Scientist: Oily phenylalanines, methionines and valines share this site with charged side chains, so a binder has to cover nonpolar surface without burying an unpaired charge. The target is an SRPBCC family protein from Actinomycetota, and the binder is a nanobody.

The target sequence is: MVRPLCGCGRDSGQYRVPVIRVEVSREYPTTTAAAFDYITDPANWPDYWPDLIRVETPERSWAEPGDEMRLRMRFMRSEVVMQMALDRLVPAQVVEYHSRQDGMPELRHERHWEQRDNGFRYRIAVSYEPRPGAKGFFDRVLVRRGVKKALTRTLDNLESRLT

The starting nanobody is: QVKLEESGGGLVQAGGSLRLSCAASERTSSLQAMAWFRQAPGAEREFVAVISWSDGSTYYADSVKGRFTISRDNAKVTVYLQMNNLKREDTAVYFCAVILGGDGLAVFLMYYYWGQGTQVTVSS

Backbone model:
Amino acid sequence: MVRPLCGCGRDSGQYRVPVIRVEVSREYPTTTAAAFDYITDPANWPDYWPDLIRVETPERSWAEPGDEMRLRMRFMRSEVVMQMALDRLVPAQVVEYHSRQDGMPELRHERHWEQRDNGFRYRIAVSYEPRPGAKGFFDRVLVRRGVKKALTRTLDNLESRLT
Amino acid sequence: QVKLEESGGGLVQAGGSLRLSCAASERTSSLQAMAWFRQAPGAEREFVAVISWSDGSTYYADSVKGRFTISRDNAKVTVYLQMNNLKREDTAVYFCAVILGGDGLAVFLMYYYWGQGTQVTVSS
Repeated sequence: MVRPLCGCGRDSGQYRVPVIRVEVSREYPTTTAAAFDYITDPANWPDYWPDLIRVETPERSWAEPGDEMRLRMRFMRSEVVMQMALDRLVPAQVVEYHSRQDGMPELRHERHWEQRDNGFRYRIAVSYEPRPGAKGFFDRVLVRRGVKKALTRTLDNLESRLT
Repeated sequence: QVKLEESGGGLVQAGGSLRLSCAASERTSSLQAMAWFRQAPGAEREFVAVISWSDGSTYYADSVKGRFTISRDNAKVTVYLQMNNLKREDTAVYFCAVILGGDGLAVFLMYYYWGQGTQVTVSS
């Protein structure tokens, strides 16, 4: 078996597929509080989220665990709906949420604000379980690359916003 | 649209070798991978091998592992399939595929573009 057994335990289904994690980070010259307020305000998401057309639930809040948002995203000639649910929010420190799109595994998202001498380090990550078979190769290799590109582009867009 | 030009098929005796080539008409930032599929008479198209365009990692169907090798030439946007120790059950039309993927959170939406296919016939 090539998958790790650590922390998994054993049951009748036996082995867990390793979670794929993509993480990027960048330092910005603003305070964690100012960056947090900007980044987590849904009104600002279209300014920096790659390919976001609009927040379809603009009347909703994004502040408490269980809060939900629906986003319309552009993909080439098509649109996709992403549904998000907030799992954890600690002001100026961490946001965790998960998202679903048709035909995709659930994505788990982490965003961390880490204080630095001249600003903060913004660390963002996406995790998911690969699908079985040949789709698993696509999830481990092709999807991972696409997610890393999307997260990196998010960090690029924030450079002009967090100054 | 991406156009694909396959070549290298033909008639070969069992135990022999062939090398297939497939050139894509254009390089695009959406290119994620190139792959080979095959379709035997009366069967559904089946996966053979894939190579990631970014890092060159590969994956093979169990039926061809150890016998087939997929490789690429990045500059020519060309994928190759070296087929060794060919068997009668390898007889099929081999299709090249280009796999394009989106950016952002829609990354799981993949488009396949297919070539016209090239015939591989393995005689006993």

Colleague: All the structures and binding outcomes here are computational estimates, and none has been measured. Numbering runs sequentially along each chain, with no antibody scheme. Each step mutates the best design so far, which we call the template.

Scientist: What does A33P+Y59I do to the starting nanobody?

Colleague: It is predicted to diminish binding. Proline constrains the CDR1 backbone, and isoleucine replaces an aromatic ring in CDR2. Neither the start nor the variant has a reliable placement on the target, so contacts cannot explain the loss.

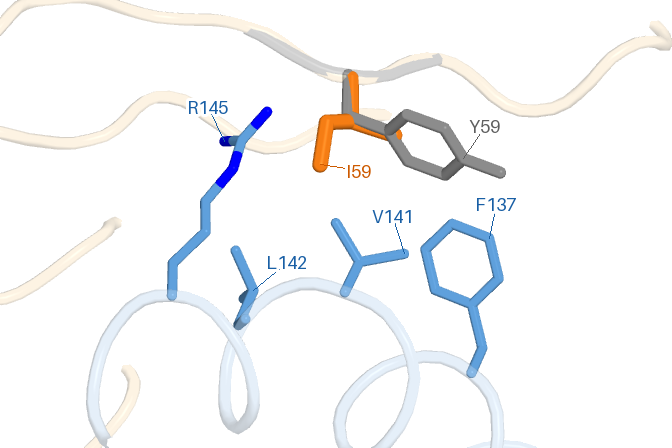
Y59I near target F137, V141, L142 and R145, with the old binder overlaid on the new pose, the old side chain gray, the new one orange and target residues blue. The close-ups each come from a single predicted structure, whose polar contacts are dashed; only those that persist from model to model count as bonds in the text.

Scientist: What about I99D+G104R in CDR3?

Colleague: Predicted affinity falls. Charges replace a hydrophobic side chain and a flexible glycine. Either could be costly, but the binding geometry remains uncertain.

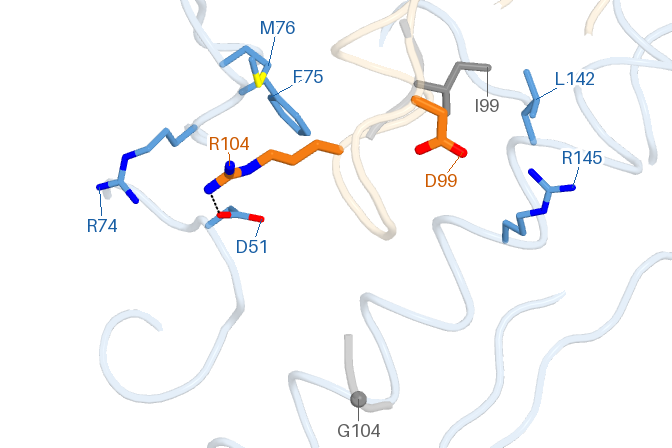
I99D+G104R near target D51, F75, M76, L142 and R145, with the old binder overlaid on the new pose.

Scientist: And I99N+F108W?

Colleague: That is computed to be unfavorable. CDR3 position 99 again turns polar, while 108 gets a larger ring. Both losses would fit a preference for a nonpolar residue at 99, though neither isolates it or gives a dependable pose.

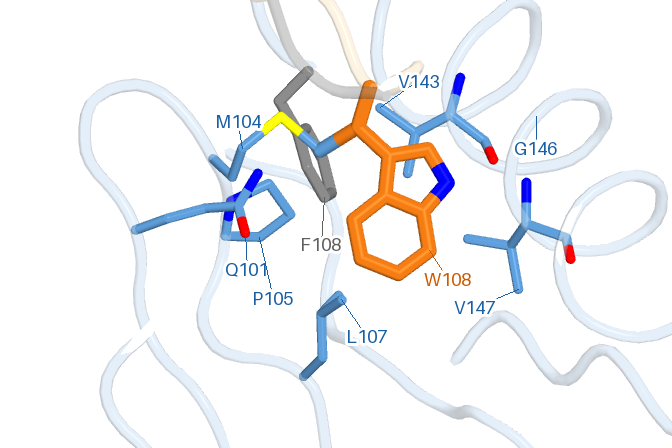
F108W with target M104, P105, L107 and V143.

Scientist: How does S29I+L109I fare?

Colleague: Predicted affinity is about unchanged. CDR1 gains a hydrophobic side chain and a CDR3 leucine becomes its isomer, without settling how the nanobody sits. The start remains the template.

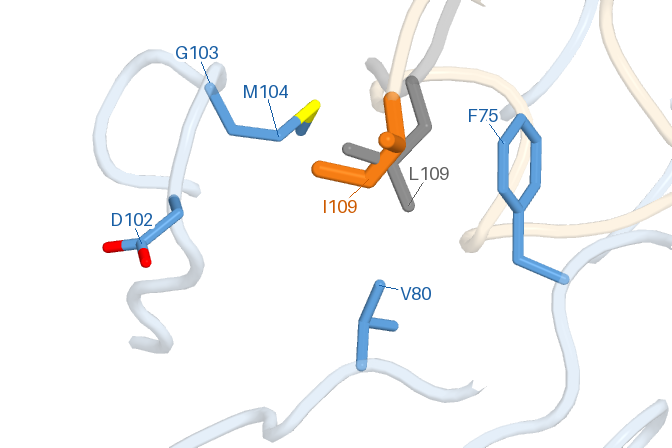
L109I with target F75, V80 and M104.

Scientist: What happens with I99V+G102S?

Colleague: The pair is computed to be roughly neutral. In CDR3, valine keeps position 99 nonpolar and serine adds a hydroxyl at 102. There are still no trustworthy contacts to interpret.

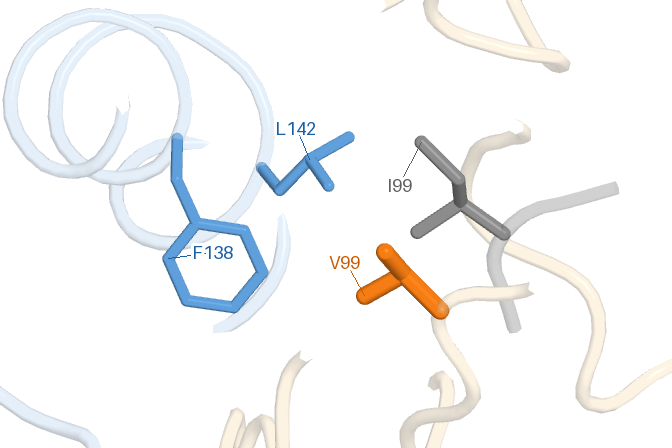
I99V with target F138 and L142.

Scientist: And S52N+L105N?

Colleague: Predicted affinity decreases. Amides replace a CDR2 hydroxyl and a CDR3 hydrocarbon side chain, but with the pose unresolved, the cause is unclear.

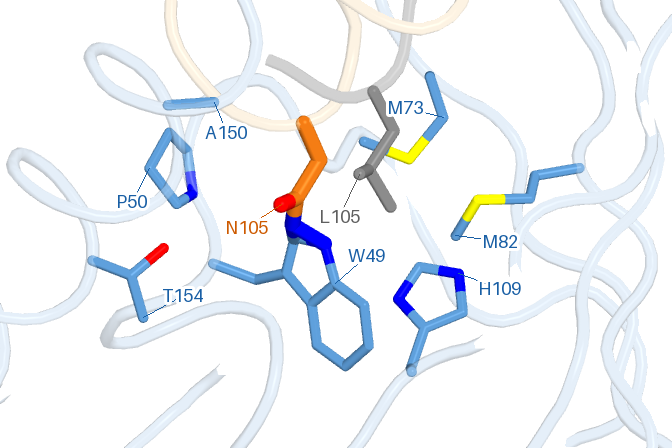
L105N with target W49, P50, M73 and M82.

Scientist: What does L105S+M110V give?

Colleague: Predicted affinity holds about level. Both CDR3 side chains shrink, and the placement stays doubtful. Position 105 turns polar here too, so losing that leucine cannot simply be blamed for the previous result.

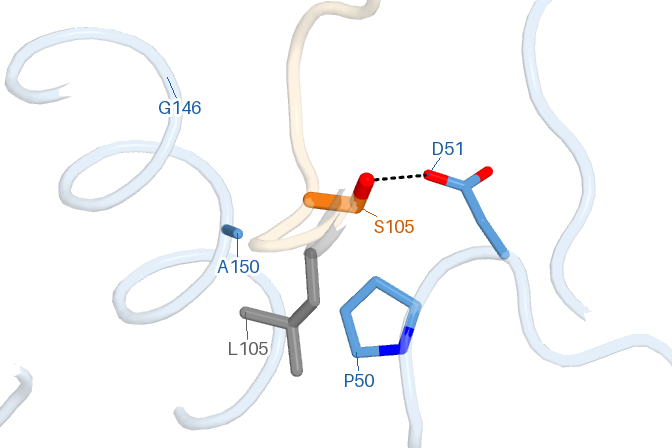
L105S near target P50, D51, G146 and A150, with the old binder overlaid on the new pose.

Scientist: How about D103E+A106G?

Colleague: It makes little difference to predicted binding. CDR3 keeps its negative charge on a longer side chain and loses a methyl group nearby. No clear pose emerges, and neither mutation is kept.

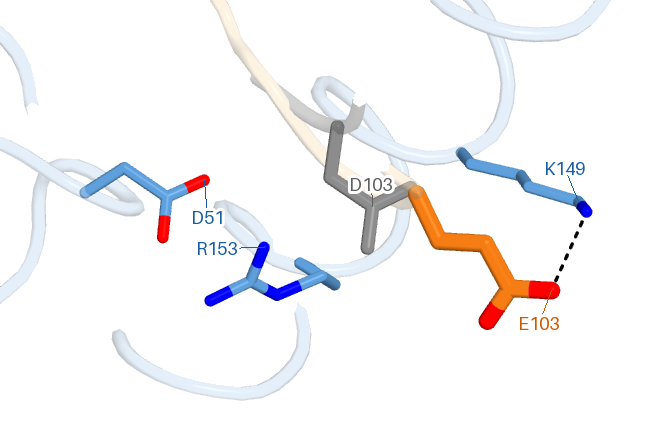
D103E with target D51, K149 and R153.

Scientist: What about Q32E+Y111R?

Colleague: This pair is predicted to boost binding, and it becomes the template. The nanobody now has a defined pose. E32 in CDR1 lies against target L142 and forms a salt bridge with target R145, while R111 in CDR3 rests on target M76. Charge pairing plausibly helps fix the orientation, although the two mutations share the credit.

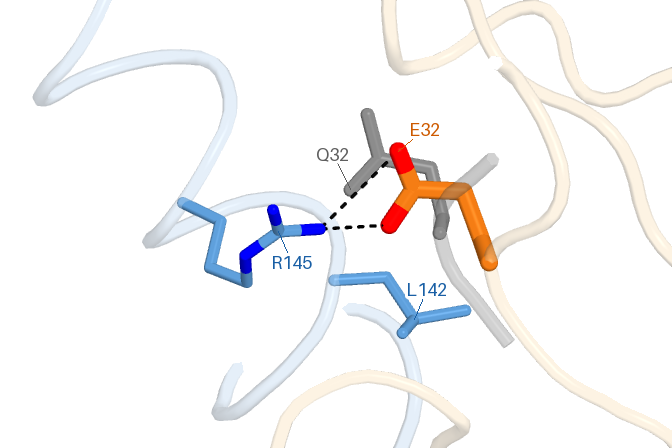
Q32E with target L142 and R145.

Scientist: On that template, what does G102S+Y113E do?

Colleague: Predicted affinity rises sharply, and both CDR3 mutations are carried forward. G102 only grazes target F75 and M76, whereas S102 sits against F75. Position 113 makes no consistent target contact before or after.

Elsewhere, binder D103 meets target R153 and binder F108 meets target P105. Binder Y112 eases off target F138, and binder R111 approaches the similarly charged target R77. Serine may restrict the loop to a useful shape, but G102S brought no gain alongside I99V earlier, so the background or Y113E may matter.

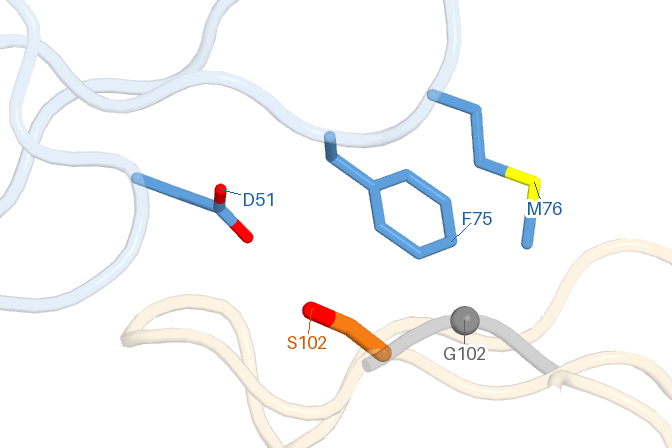
G102S with target D51, F75 and M76.

Scientist: And Y59L+L100F?

Colleague: It is predicted to destabilize the complex severely. In the template, Y59 of CDR2 covers target G133, A134 and F137, while L100 of CDR3 just brushes target F75 and M76. The variant has no reliable pose. Leucine may be a poor substitute for the flat tyrosine ring, or phenylalanine may crowd position 100.

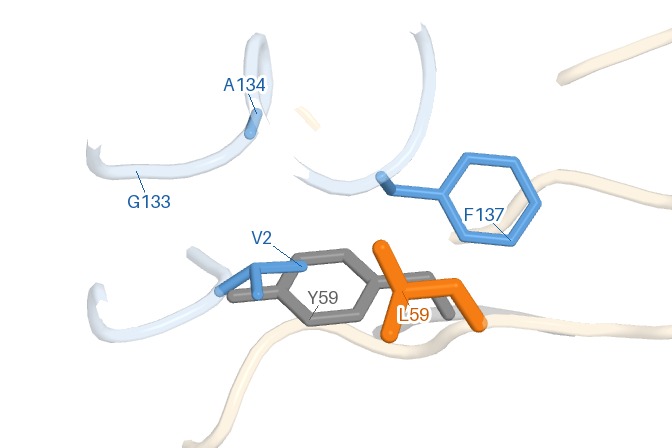
Y59L with target G133, A134 and F137.

Scientist: What comes of S102L+R111F?

Colleague: Predicted affinity falls steeply. Binder S102 and R111 both lean on target F75, and R111 also on target M76. After the swap, the placement becomes uncertain. Removing the positive charge near target R77 might look helpful, but these hydrophobic replacements may not fit the space or the loop's shape.

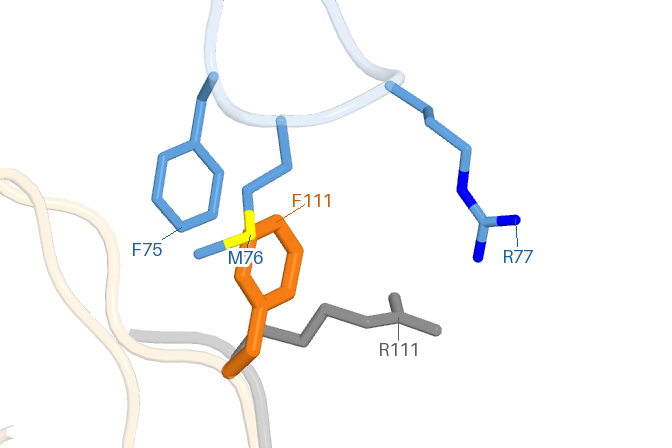
R111F near target F75, M76 and R77, with the variant overlaid on the earlier design's pose.

Scientist: How does S57G+I99P do?

Colleague: It is computed to be strongly unfavorable. Binder S57 in CDR2 only skims target F137 and V141, while binder I99 rests against target F138. The variant loses its defined pose. Glycine loosens a backbone and proline restricts it, so either loop could be distorted.

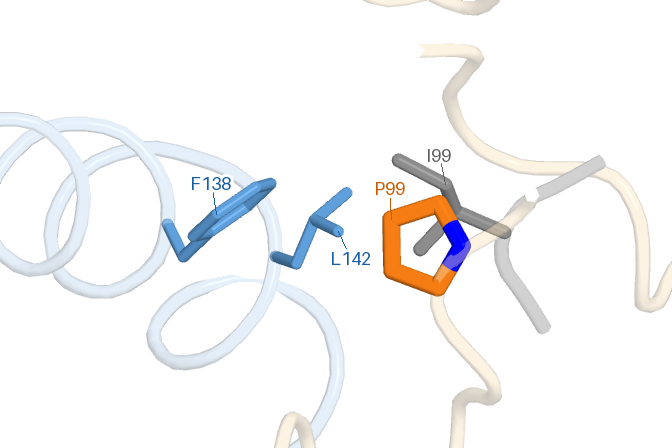
I99P with target F138 and L142.

Scientist: And Y59H+L100E?

Colleague: Predicted affinity decreases greatly. Histidine keeps the contact with target F137 but loses G133 and A134. Glutamate brings a charge to the nonpolar target F75 and M76 patch, grazing only M76. Binder L105 also trades target P50 for M82, and binder L109 gains target M104. Both replacements of Y59 fit a need for its full ring, though each comes with a mutation at 100.

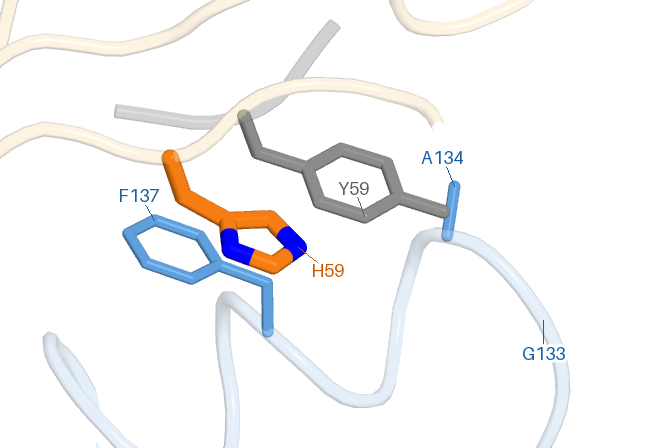
Y59H with target G133, A134 and F137.

Scientist: What about E32Q+S102G?

Colleague: Restoring these starting residues is predicted to diminish binding greatly. Binder E32 has salt bridges to target R145 and K149 in the template, whereas neutral Q32 simply lies against target L142. G102 returns to a glancing contact with target F75 and M76. Binder F108 loses target P105, although binder L100 gains target M76. This suggests that the charge, the serine or both matter.

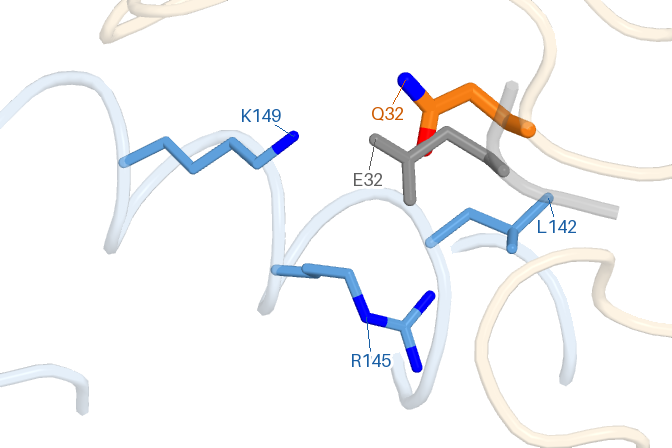
E32Q with target L142, R145 and K149.

Scientist: What does A33T+Y112R do?

Colleague: It is computed to be highly unfavorable. Binder A33 tucks against target L142, and binder Y112 lightly touches target F138. The variant cannot be placed reliably. Branched threonine may be too large, or another CDR3 arginine may be unwelcome on this positively charged site.

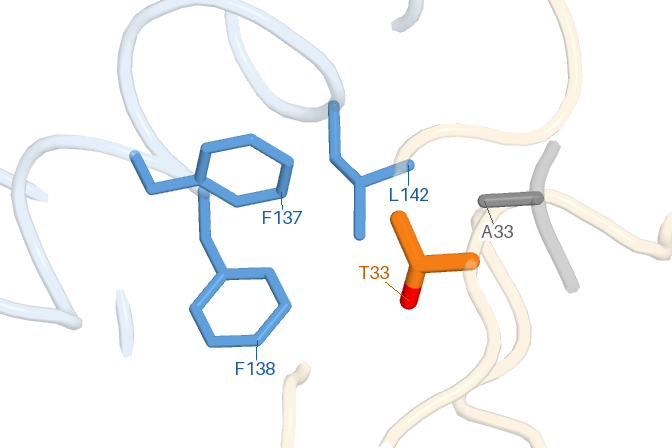
A33T with target F137, F138 and L142.

Scientist: And S57V+G104K?

Colleague: Predicted affinity falls a long way. Both positions go from glancing to closer contact, V57 with target F137 and K104 with target D51, but the pose shifts. Binder D55 gains a salt bridge to target R145, while binder S54, D103 and L105 lose their packing against target R145, R153 and P50, respectively. The new contacts seem not to repay the rearrangement. G104R was also part of a loss, so that position may suit a small, uncharged residue.

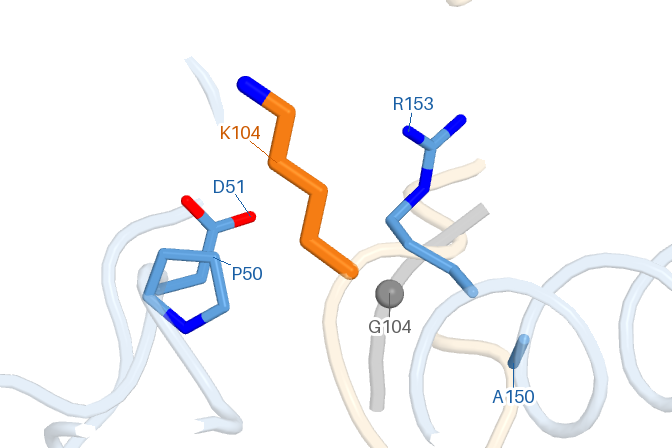
G104K with target P50, D51, A150 and R153.

Scientist: How about S30N+L109N?

Colleague: It is predicted to stabilize the complex, and both mutations are kept. In CDR3, L109 contacts target F75 and V80. N109 retains F75, gives up V80 and hydrogen-bonds to target Q101. In CDR1, N30 brushes target M76 as serine does, and now K149 too.

Binder L100 also settles against target M76, and binder L105 gains a backbone-to-backbone hydrogen bond with target P50. Binder D103 loses its packing against target R153, and binder R111 is no longer close to target R77. The new hydrogen bonds and reduced repulsion could explain the gain, but neither mutation is isolated.

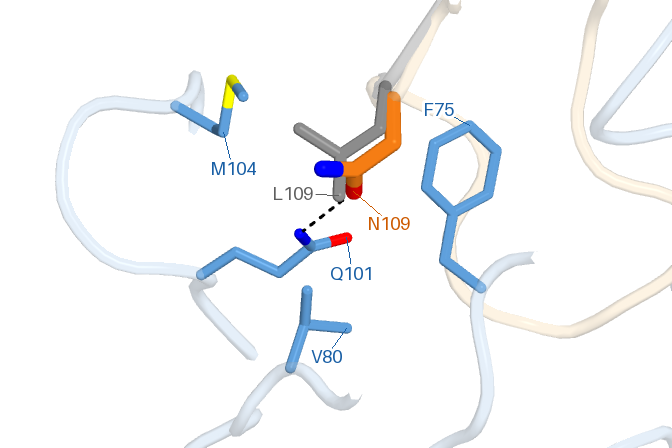
L109N with target F75, V80, Q101 and M104.

Scientist: Which design comes out best overall?

Colleague: The one carrying S30N+Q32E+G102S+L109N+Y111R+Y113E. Its predicted binding is far better than that of the start, and its interface is modelled with confidence.

Its sequence is: QVKLEESGGGLVQAGGSLRLSCAASERTSNLEAMAWFRQAPGAEREFVAVISWSDGSTYYADSVKGRFTISRDNAKVTVYLQMNNLKREDTAVYFCAVILGSDGLAVFNMRYEWGQGTQVTVSS

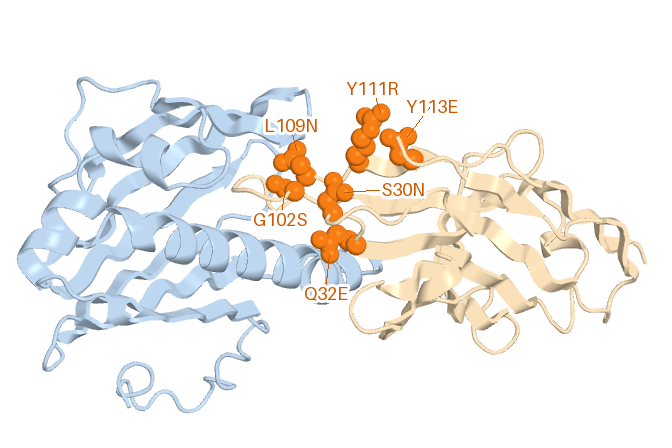
The whole final complex, with the target pale blue, the binder pale orange and side chains that differ from the start as orange spheres.

Scientist: So what does this target want from a binder?

Colleague: The predictions favor a hydrophobic CDR3 core. Binder L105 contacts target W49, P50 and M73, and binder F108 nestles among target M104, P105, L107, Y128 and V143. Binder I99, V107 and M110 line the target's helical surface from F138 to V147. Beside them, the favored design keeps a small A33 against target L142 and an aromatic Y59 over target A134 and F137.

Around that core, the predictions favor matched polar groups. Acidic binder E32 pairs with target R145 and K149, and binder D103 pairs with K149 and makes a backbone hydrogen bond to target R153. Target F75 is met by a small S102, a long R111 and an N109 that also hydrogen-bonds to target Q101.

They argue against proline at binder positions 33 or 99, polar residues at 99, long positive side chains at 104, shrinking Y59 while altering L100, and bulky hydrophobes at 102 and 111 together. Since every step pairs two mutations, these preferences for single positions remain inferences.